The surface that the binder covers is mostly helical, with nonpolar side chains lying among charged ones and loops from both ends of the chain at its edge. It belongs to the target, a sporulation initiation factor Spo0A C-terminal domain-containing protein from a Clostridiales bacterium. The binder is a nanobody, numbered sequentially rather than by an antibody scheme. All structures are computed, and every statement about binding rests on a predicted interface rather than a measurement.

Target sequence: MHMRNSYATAVSLGGNTSKCGYSYLASSGEIIVGLGYFPRNELNEKVYKPVAAIYRTKPHLVAREIARAVEEIWEHGDRERLRDVLGHKIIDKPTPAEVMQALANYIAEGERVIM

Starting nanobody: QVQLVESGGGLVQAGDSLRLSCAASGRTSNTVFAGWFRQALGKEREFVAVIMWLAGAPYYTDSVKGRFTISRDNAKNTVYLQMNSLKPEDTAVYYCARGSYFDFDDGRRSDSFDYWGQGTQVTVSS

Co-folded model of the target and the binder:
Amino acid sequence: MHMRNSYATAVSLGGNTSKCGYSYLASSGEIIVGLGYFPRNELNEKVYKPVAAIYRTKPHLVAREIARAVEEIWEHGDRERLRDVLGHKIIDKPTPAEVMQALANYIAEGERVIM
Amino acid sequence: QVQLVESGGGLVQAGDSLRLSCAASGRTSNTVFAGWFRQALGKEREFVAVIMWLAGAPYYTDSVKGRFTISRDNAKNTVYLQMNSLKPEDTAVYYCARGSYFDFDDGRRSDSFDYWGQGTQVTVSS
């Protein structure tokens, strides 16, 4: 399988990519690819806790920094690139969950649909 | 399918360094995590280190933090474990593994991995 690079994809969205939320976002996408489904009601247990363990921080801080990265992408990032990763027209600012799910699907390159 | 082959094990003295390598055949769709486990004689296999294949983010068991470094070379499809300041307690058979999931809270983390190497012996004498 030839998956797209998670970190390269996250930083390609633009903005201030030195923020730690970009690393957290990239790792969250990769973890979701590994799960094979989007853990809509289990984000803390299935995504934020694992990312927090990796980066030696707390799950609520992971969630906060991901949200801050999504805001940074929206305000200062590449809207055309964001559209490419989301796979549809952008009407409103996407939620962190929407970006994580889309990133996971983009990383997997259609090998499977992550619902 | 992945076939994993470890190399670099051996007999060293306490305080020495050793570098393990784990090469995989071909590219695989199932690799999200690559890791190292070890099993000392008469003990259960225990987690040592894991790395996210694409993001490159590492995670370590407490007893090896600051001494061991996991890394990967995506182009060579290879994972490494640099072991510094070795102690007799590090004596074990070291196994590399690849999988799609890793349970950071479970003591039975090995159940998360689909592919395993055959192991390489590391012996640290005092």
């Amino acid at each position: 399988m030839h998956m797209r690079n998670s970190y390269a994809t996250a930083v390609s969205l633009g903005g201030n990519t030195s923020k730690c939320g970009y690393s957290y976002l990239a790792s969250s996408g990769e973890i979701i690819v590994g799960l094979g489904y989007f853990p809509r009601n289990e984000l803390n247990e299935k995504v934020y806790k694992p990312v927090a363990a990796i980066y030696r921080t707390k799950p609520h801080l992971v969630a906060r920094e991901i949200a801050r990265a999504v805001e940074e992408i929206w305000e200062h990032g590449d809207r055309e690139r964001l559209r490419d990763v989301l796979g549809h027209k952008i009407i409103d600012k996407p939620t962190p969950a929407e970006v994580m799910q889309a990133l996971a699907n983009y990383i997997a390159e259609g090998e499977r649909v992550i619902m | 399918q992945v076939q994993l082959v470890e190399s670099g094990g051996g007999l060293v003295q306490a305080g020495d360094s050793l570098r393990l390598s784990c090469a995989a055949s071909g590219r695989t769709s199932n690799t999200v995590f690559a890791g190292w486990f070890r099993q000392a004689l008469g003990k259960e296999r225990e987690f040592v280190a894991v790395i996210m294949w694409l993001a490159g983010a590492p995670y370590y068991t407490d007893s090896v933090k600051g001494r061991f470094t996991i890394s990967r070379d995506n182009a060579k499809n290879t994972v490494y474990l640099q072991m510094n300041s070795l102690k007799p307690e590090d004596t074990a058979v070291y196994y590399c593994a690849r999988g799609s999931y890793f349970d950071f809270d479970d003591g039975r983390r090995s159940d998360s991995f689909d592919y395993w190497g055959q192991g390489t012996q590391v012996t640290v004498s005092s």

At the start, the binder's CDR2 loop lies against target S27, E30, I31 and I54, CDR3 reaches target G34, L35, P50, A53 and I54, and CDR1 touches target M1 and E30. Edits always refer to binder residues. Each trial is made on, and compared with, the baseline, meaning the best design up to that point.

The first trial combines M52L and L54I in CDR2, and the resulting complex is likely much tighter than with the baseline. L52 meets the same target residues as methionine did: S27, E30, I31 and I54. Binder I54 keeps the contacts with target M3 and E30, including a backbone hydrogen bond to E30, and adds N5 and S6. Elsewhere, binder Y59 reaches target I54, and binder K65 leaves the similarly charged target R56. This trial alone cannot divide the credit, and both edits enter the baseline.

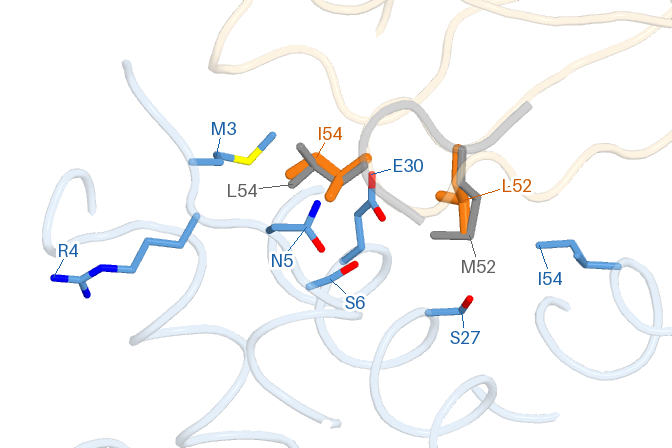
M52L and L54I near target M3, N5, S6, S27, E30 and I54, with old side chains in gray, new ones in orange and target residues in blue. The close-ups each come from a single predicted structure, whose polar contacts are dashed; some don't hold up in repeat predictions, and the text doesn't count them.

According to the structural model, the reversal L52M greatly decreases binding to the target. Leucine sits against target S27, E30, I31 and I54, whereas the methionine variant cannot be placed reliably. The single edit shows that leucine matters in this background, perhaps because its compact, less flexible side chain fits this partly nonpolar site better. L52 stays.

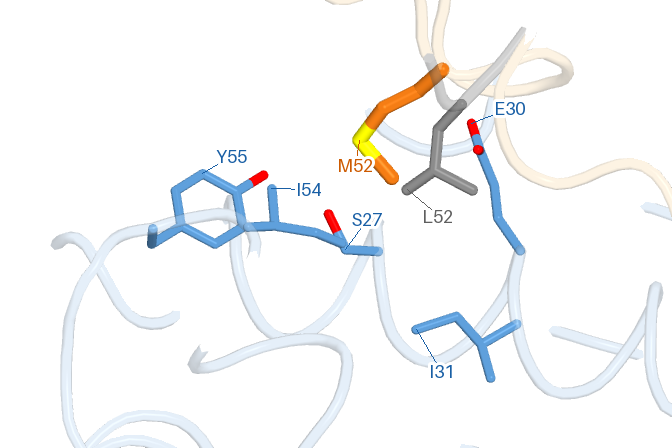
L52M beside target S27, E30, I31, I54 and Y55.

After S100N in CDR3, the binder is predicted to hold the target more tightly than the baseline does. Asparagine retains serine's contact with target G34, and its longer polar side chain makes a hydrogen bond to target R112. Binder N30 also gains hydrogen bonds, to target E111 and, through the backbone, to R112. The gain plausibly comes from engaging this loop near the target's C terminus, and N100 is carried forward.

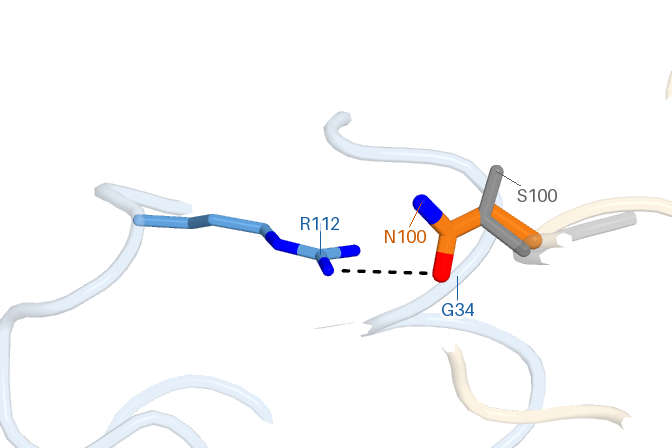
S100N with target G34 and R112.

Our model suggests that R27L with P58K hinders recognition of the target. Binder position 27, in CDR1, makes no lasting contact in either form, and position 58, in CDR2, only grazes target I54. Yet binder N30 and N100 lose their hydrogen bonds to target R112, and L52 loses target I54, although N30 gains M3. The effect seems indirect, possibly through loop shape, and neither edit is kept.

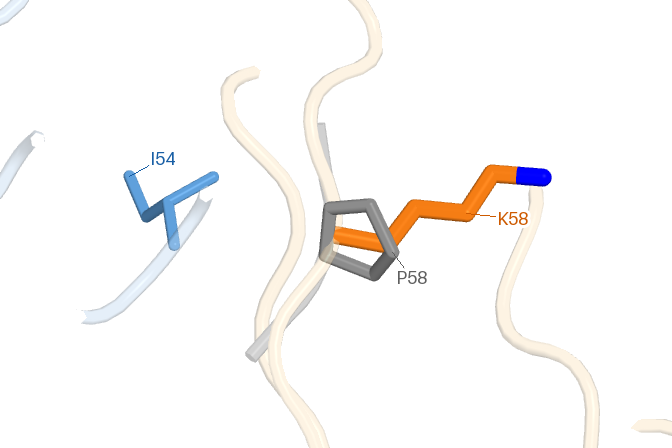
P58K next to target I54.

The complex formed by the target and the binder bearing P58D and Y59R is likely looser than with the baseline. Binder Y59 rests on target A53 and I54. Arginine stays against I54 and hydrogen-bonds to the A53 backbone, but brings a positive charge up to target R56. D58, like proline, hardly reaches the target. Binder F33 and A57 gain contacts, while N30 loses its bonds to target E111 and R112. Repulsion may contribute, and the pair is dropped.

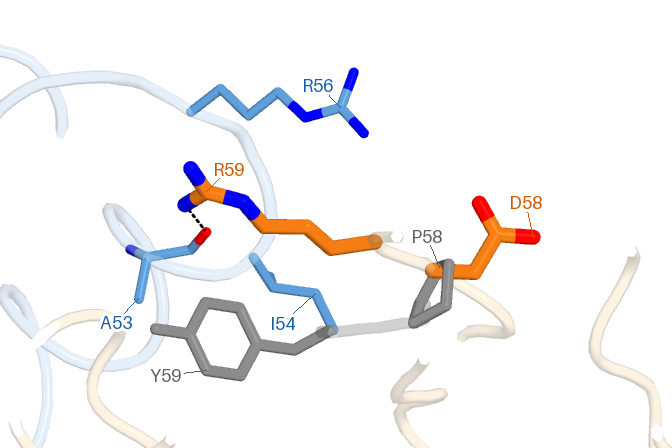
P58D and Y59R near target A53, I54 and R56.

In the structural model, W53L, I54E and Y101L together sharply decrease binding, leaving no dependable bound arrangement. In the baseline, binder W53 and I54 make backbone hydrogen bonds to target E30, and binder Y101 lies against target L35. A glutamate beside E30 would be expected to repel it, but two aromatic rings are removed at the same time, so the cause is unresolved. The baseline stands.

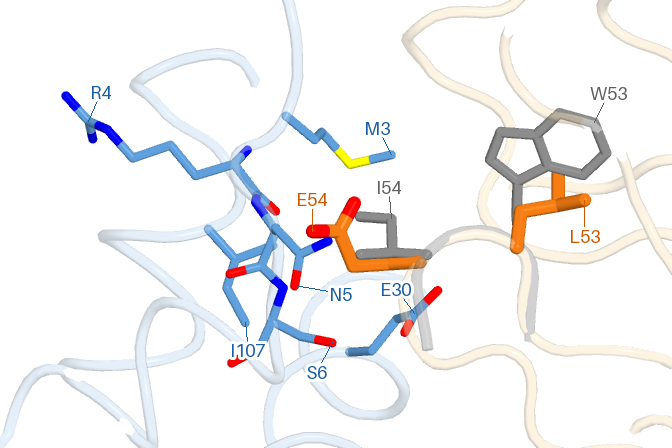
W53L and I54E laid onto the earlier design's pose, near target M3, N5, S6 and E30.

With R27A, L52P and I54K, the binder is expected to hold the target far more loosely than the baseline does, and its position becomes uncertain. Binder R27 has no persistent contact to lose, but L52 and I54 flank target E30. Proline could distort CDR2, and lysine puts a charge where a hydrophobic side chain meets target M3. These remain possibilities, and all three edits are discarded.

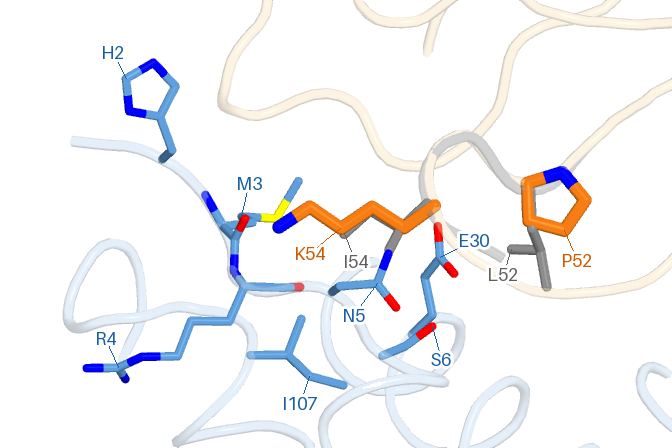
L52P and I54K superimposed on the earlier design's pose, near target M3, N5, S6 and E30.

Our model suggests that V32A with L52M severely hinders recognition, and it yields no trustworthy complex. Binder V32, in CDR1, spans target M3, E30, V33 and G34, which alanine would cover less fully. L52M already causes a large predicted loss alone, however, so the cost of V32A is unknown. Neither is retained.

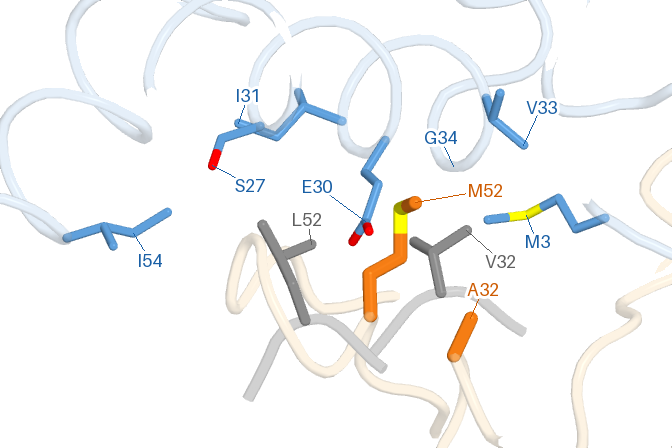
V32A and L52M among target M3, S27, E30, I31, V33, G34 and I54.

The complex bearing F104P in CDR3 is likely much looser than the baseline complex. Phenylalanine covers target P50, A53 and I54, a nonpolar helical patch, whereas proline reaches only P50 and A53. The hydrogen bonds from binder N30 to target E111 and from binder N100 to target R112 also disappear. Proline probably both covers too little and constrains the loop, so F104 remains.

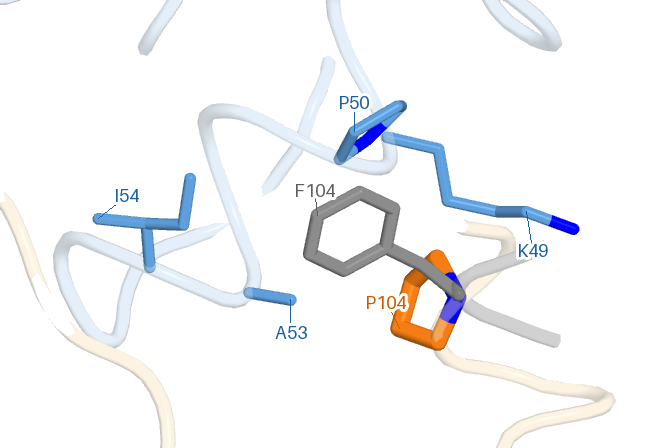
F104P against target K49, P50, A53 and I54.

According to the structural model, L52I with Y59K greatly decreases binding, and the binder finds no convincing placement. Isoleucine branches nearer the backbone than leucine and may fit poorly against target S27, E30, I31 and I54. Lysine removes the ring that covers target A53 and I54. Either could be responsible, and both are set aside.

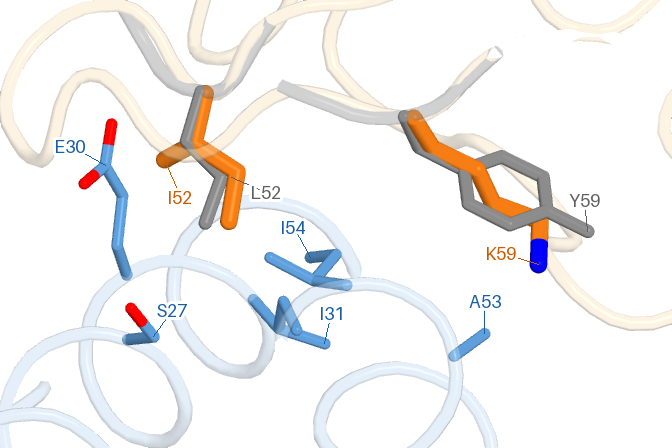
L52I and Y59K laid onto the earlier design's pose, with target S27, E30, I31, A53 and I54.

After F33I, P58S and D105N, the binder's predicted hold is far weaker than the baseline's, and the bound geometry is unreliable. Binder F33 and P58 only brush target I31 and I54, respectively, and D105N should relieve a repulsion with target E45. These contacts do not explain the loss, though F33 or P58 may support the loops from within. The baseline is unchanged.

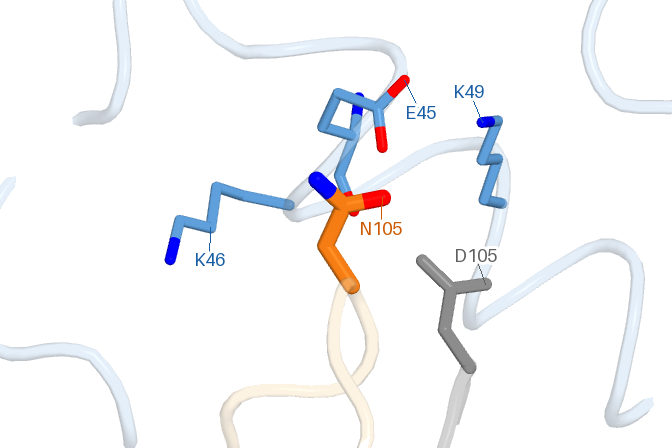
D105N superimposed on the earlier design's pose, near target E45, K46 and K49.

Our model suggests that N30H, I54L and A57S together hinder recognition. Binder L54 gives up side-chain contact with target N5 and S6 but adds a backbone hydrogen bond to N5, and binder A55 gains one to S6. Binder S57 hydrogen-bonds to target S27 and Y55, which alanine scarcely reaches. However, binder H30 meets target M3 instead of E111 and R112, N100 loses its bond to R112, and K65 nears target R56. Losing the C-terminal loop may outweigh the new bonds, and the set is not adopted.

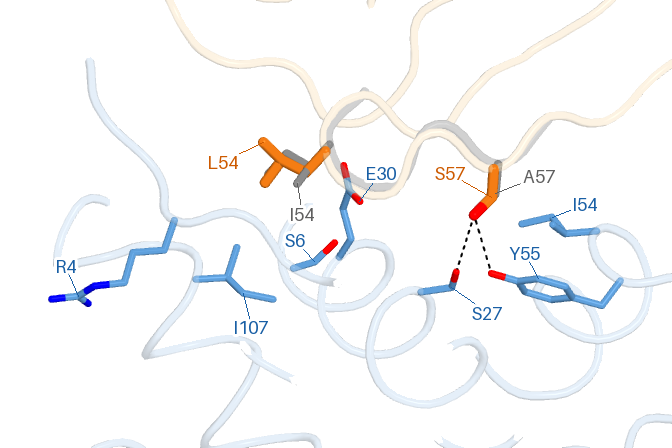
I54L and A57S near target S6, S27, E30, I54 and Y55.

The complex formed with the binder bearing D105Q is likely about as tight as with the baseline. Aspartate in CDR3 lies near the similarly charged target E45, and glutamine replaces that pairing with a hydrogen bond. The apparent improvement in chemistry brings no clear benefit, perhaps because water screens these groups. D105 is kept.

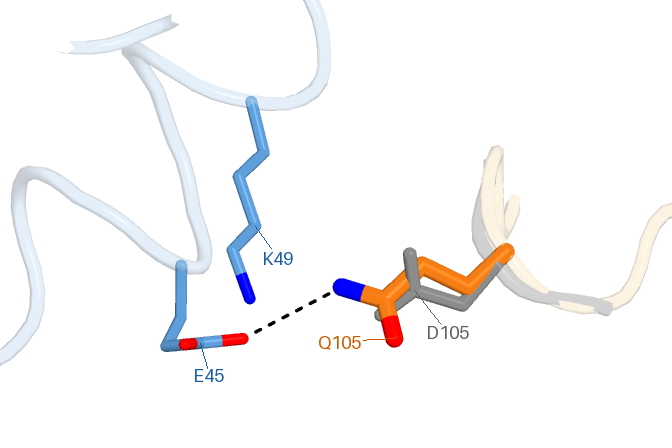
D105Q beside target E45 and K49.

The structural model indicates that F104Y with D105S decreases binding. Tyrosine still covers target P50, A53 and I54, while serine withdraws from target E45. Binder L52 and Y59 both lose target I54, N30 loses its hydrogen bond to target E111, and K65 approaches target R56. The added hydroxyl might shift the packing around target I54, but its effect is not isolated. Neither edit goes forward.

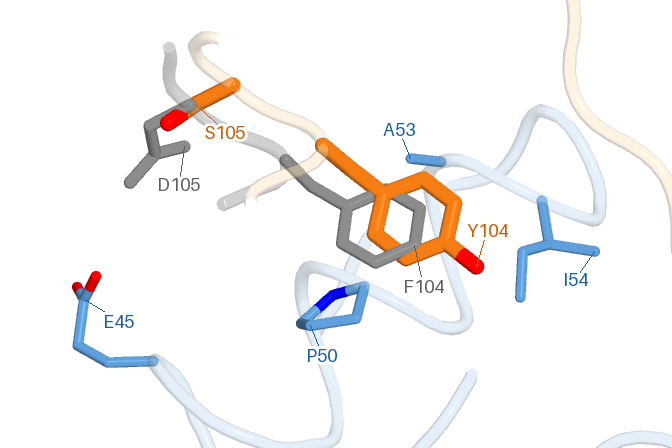
F104Y and D105S with target E45, P50, A53 and I54.

After W53A in CDR2, the binder is predicted to hold on far more loosely than the baseline does, with no well-defined docking position. Binder W53 engages target E30 through a backbone hydrogen bond, which alanine could also make, so that contact does not explain the loss. The large ring probably supports the loop's shape, and W53 is retained.

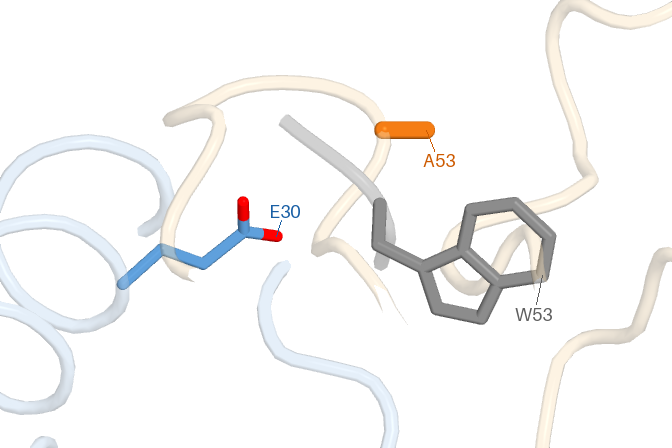
W53A near target E30.

Our model suggests that R27I with D105R strongly hinders recognition, and no credible complex emerges. Binder R27 has no regular partner on the target. Arginine at 105 could in principle pair with target E45, but target K46 is also nearby and might repel it. The cause is unclear, and both edits are dropped.

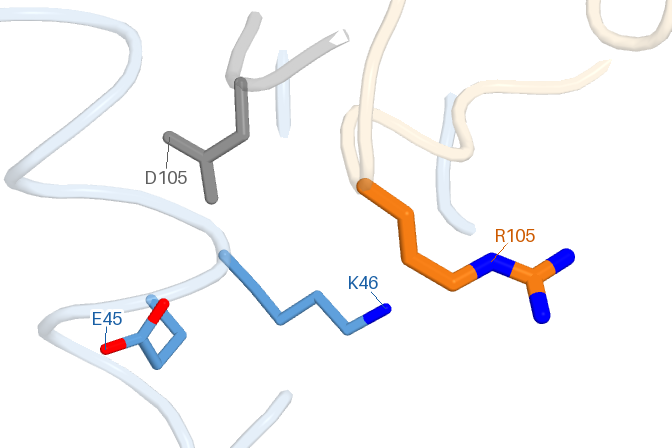
D105R laid onto the earlier design's pose, beside target E45 and K46.

The complex formed with the binder bearing I54L, D103N and S110D is likely tighter than with the baseline. Binder L54 keeps target M3, N5 and E30, gives up S6, and adds a backbone hydrogen bond to N5 alongside that to E30. Binder A55 gains a backbone bond to target S6. CDR3 positions 103 and 110 have no lasting target contact before or after. The new backbone bonds may help, but they also appear in the variant with N30H and A57S, whose predicted binding is weaker, so I54L cannot take sole credit. All three edits are kept.

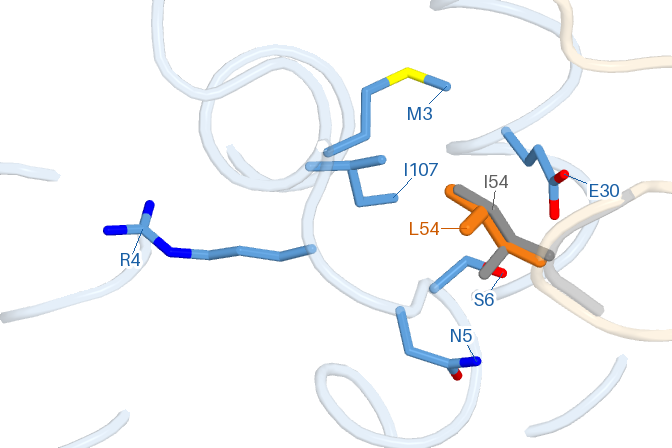
I54L near target M3, R4, N5, S6, E30 and I107.

This design is the best overall, with a confidently modelled interface and much stronger predicted binding than the start. Position 54 is leucine again, leaving M52L, S100N, D103N and S110D as the net edits.

Final nanobody: QVQLVESGGGLVQAGDSLRLSCAASGRTSNTVFAGWFRQALGKEREFVAVILWLAGAPYYTDSVKGRFTISRDNAKNTVYLQMNSLKPEDTAVYYCARGNYFNFDDGRRDDSFDYWGQGTQVTVSS

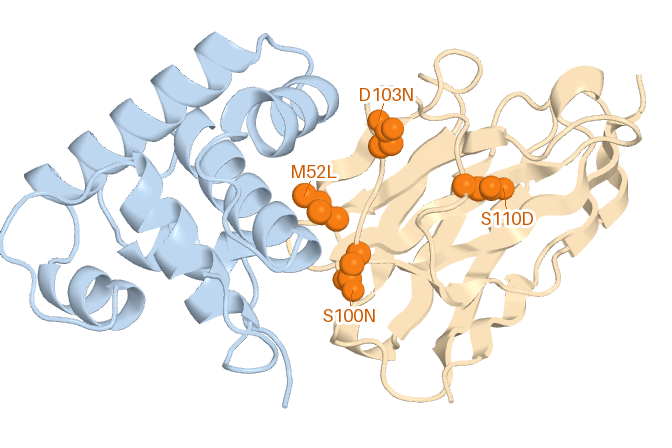
The whole final complex, with the target in pale blue, the binder in pale orange and side chains that differ from the start as orange spheres.

The predictions favor a binder whose CDR2 backbone hydrogen-bonds to target E30, N5 and S6, with leucine at 52 against target I31 and I54, tryptophan at 53, and leucine or isoleucine at 54 beside target M3. They favor aromatic cover of target P50, A53 and I54 by binder F104 and Y59. Binder V32 and Y101 extend the interface to target V33, G34 and L35, though neither is edited alone. Asparagine is preferred to serine at binder position 100, although in the final model it is N30 that hydrogen-bonds to target R112.

The clearest edits to avoid are L52M, W53A and F104P. Charged residues at binder positions 54 and 59, and replacements of R27 or P58, appear only in combinations predicted to bind less well, so they warrant caution without individual blame. Relieving the repulsion at target E45 with glutamine offers no predicted gain, and the models appear to reward nonpolar fit and preserved loop shape more consistently than added hydrogen bonds.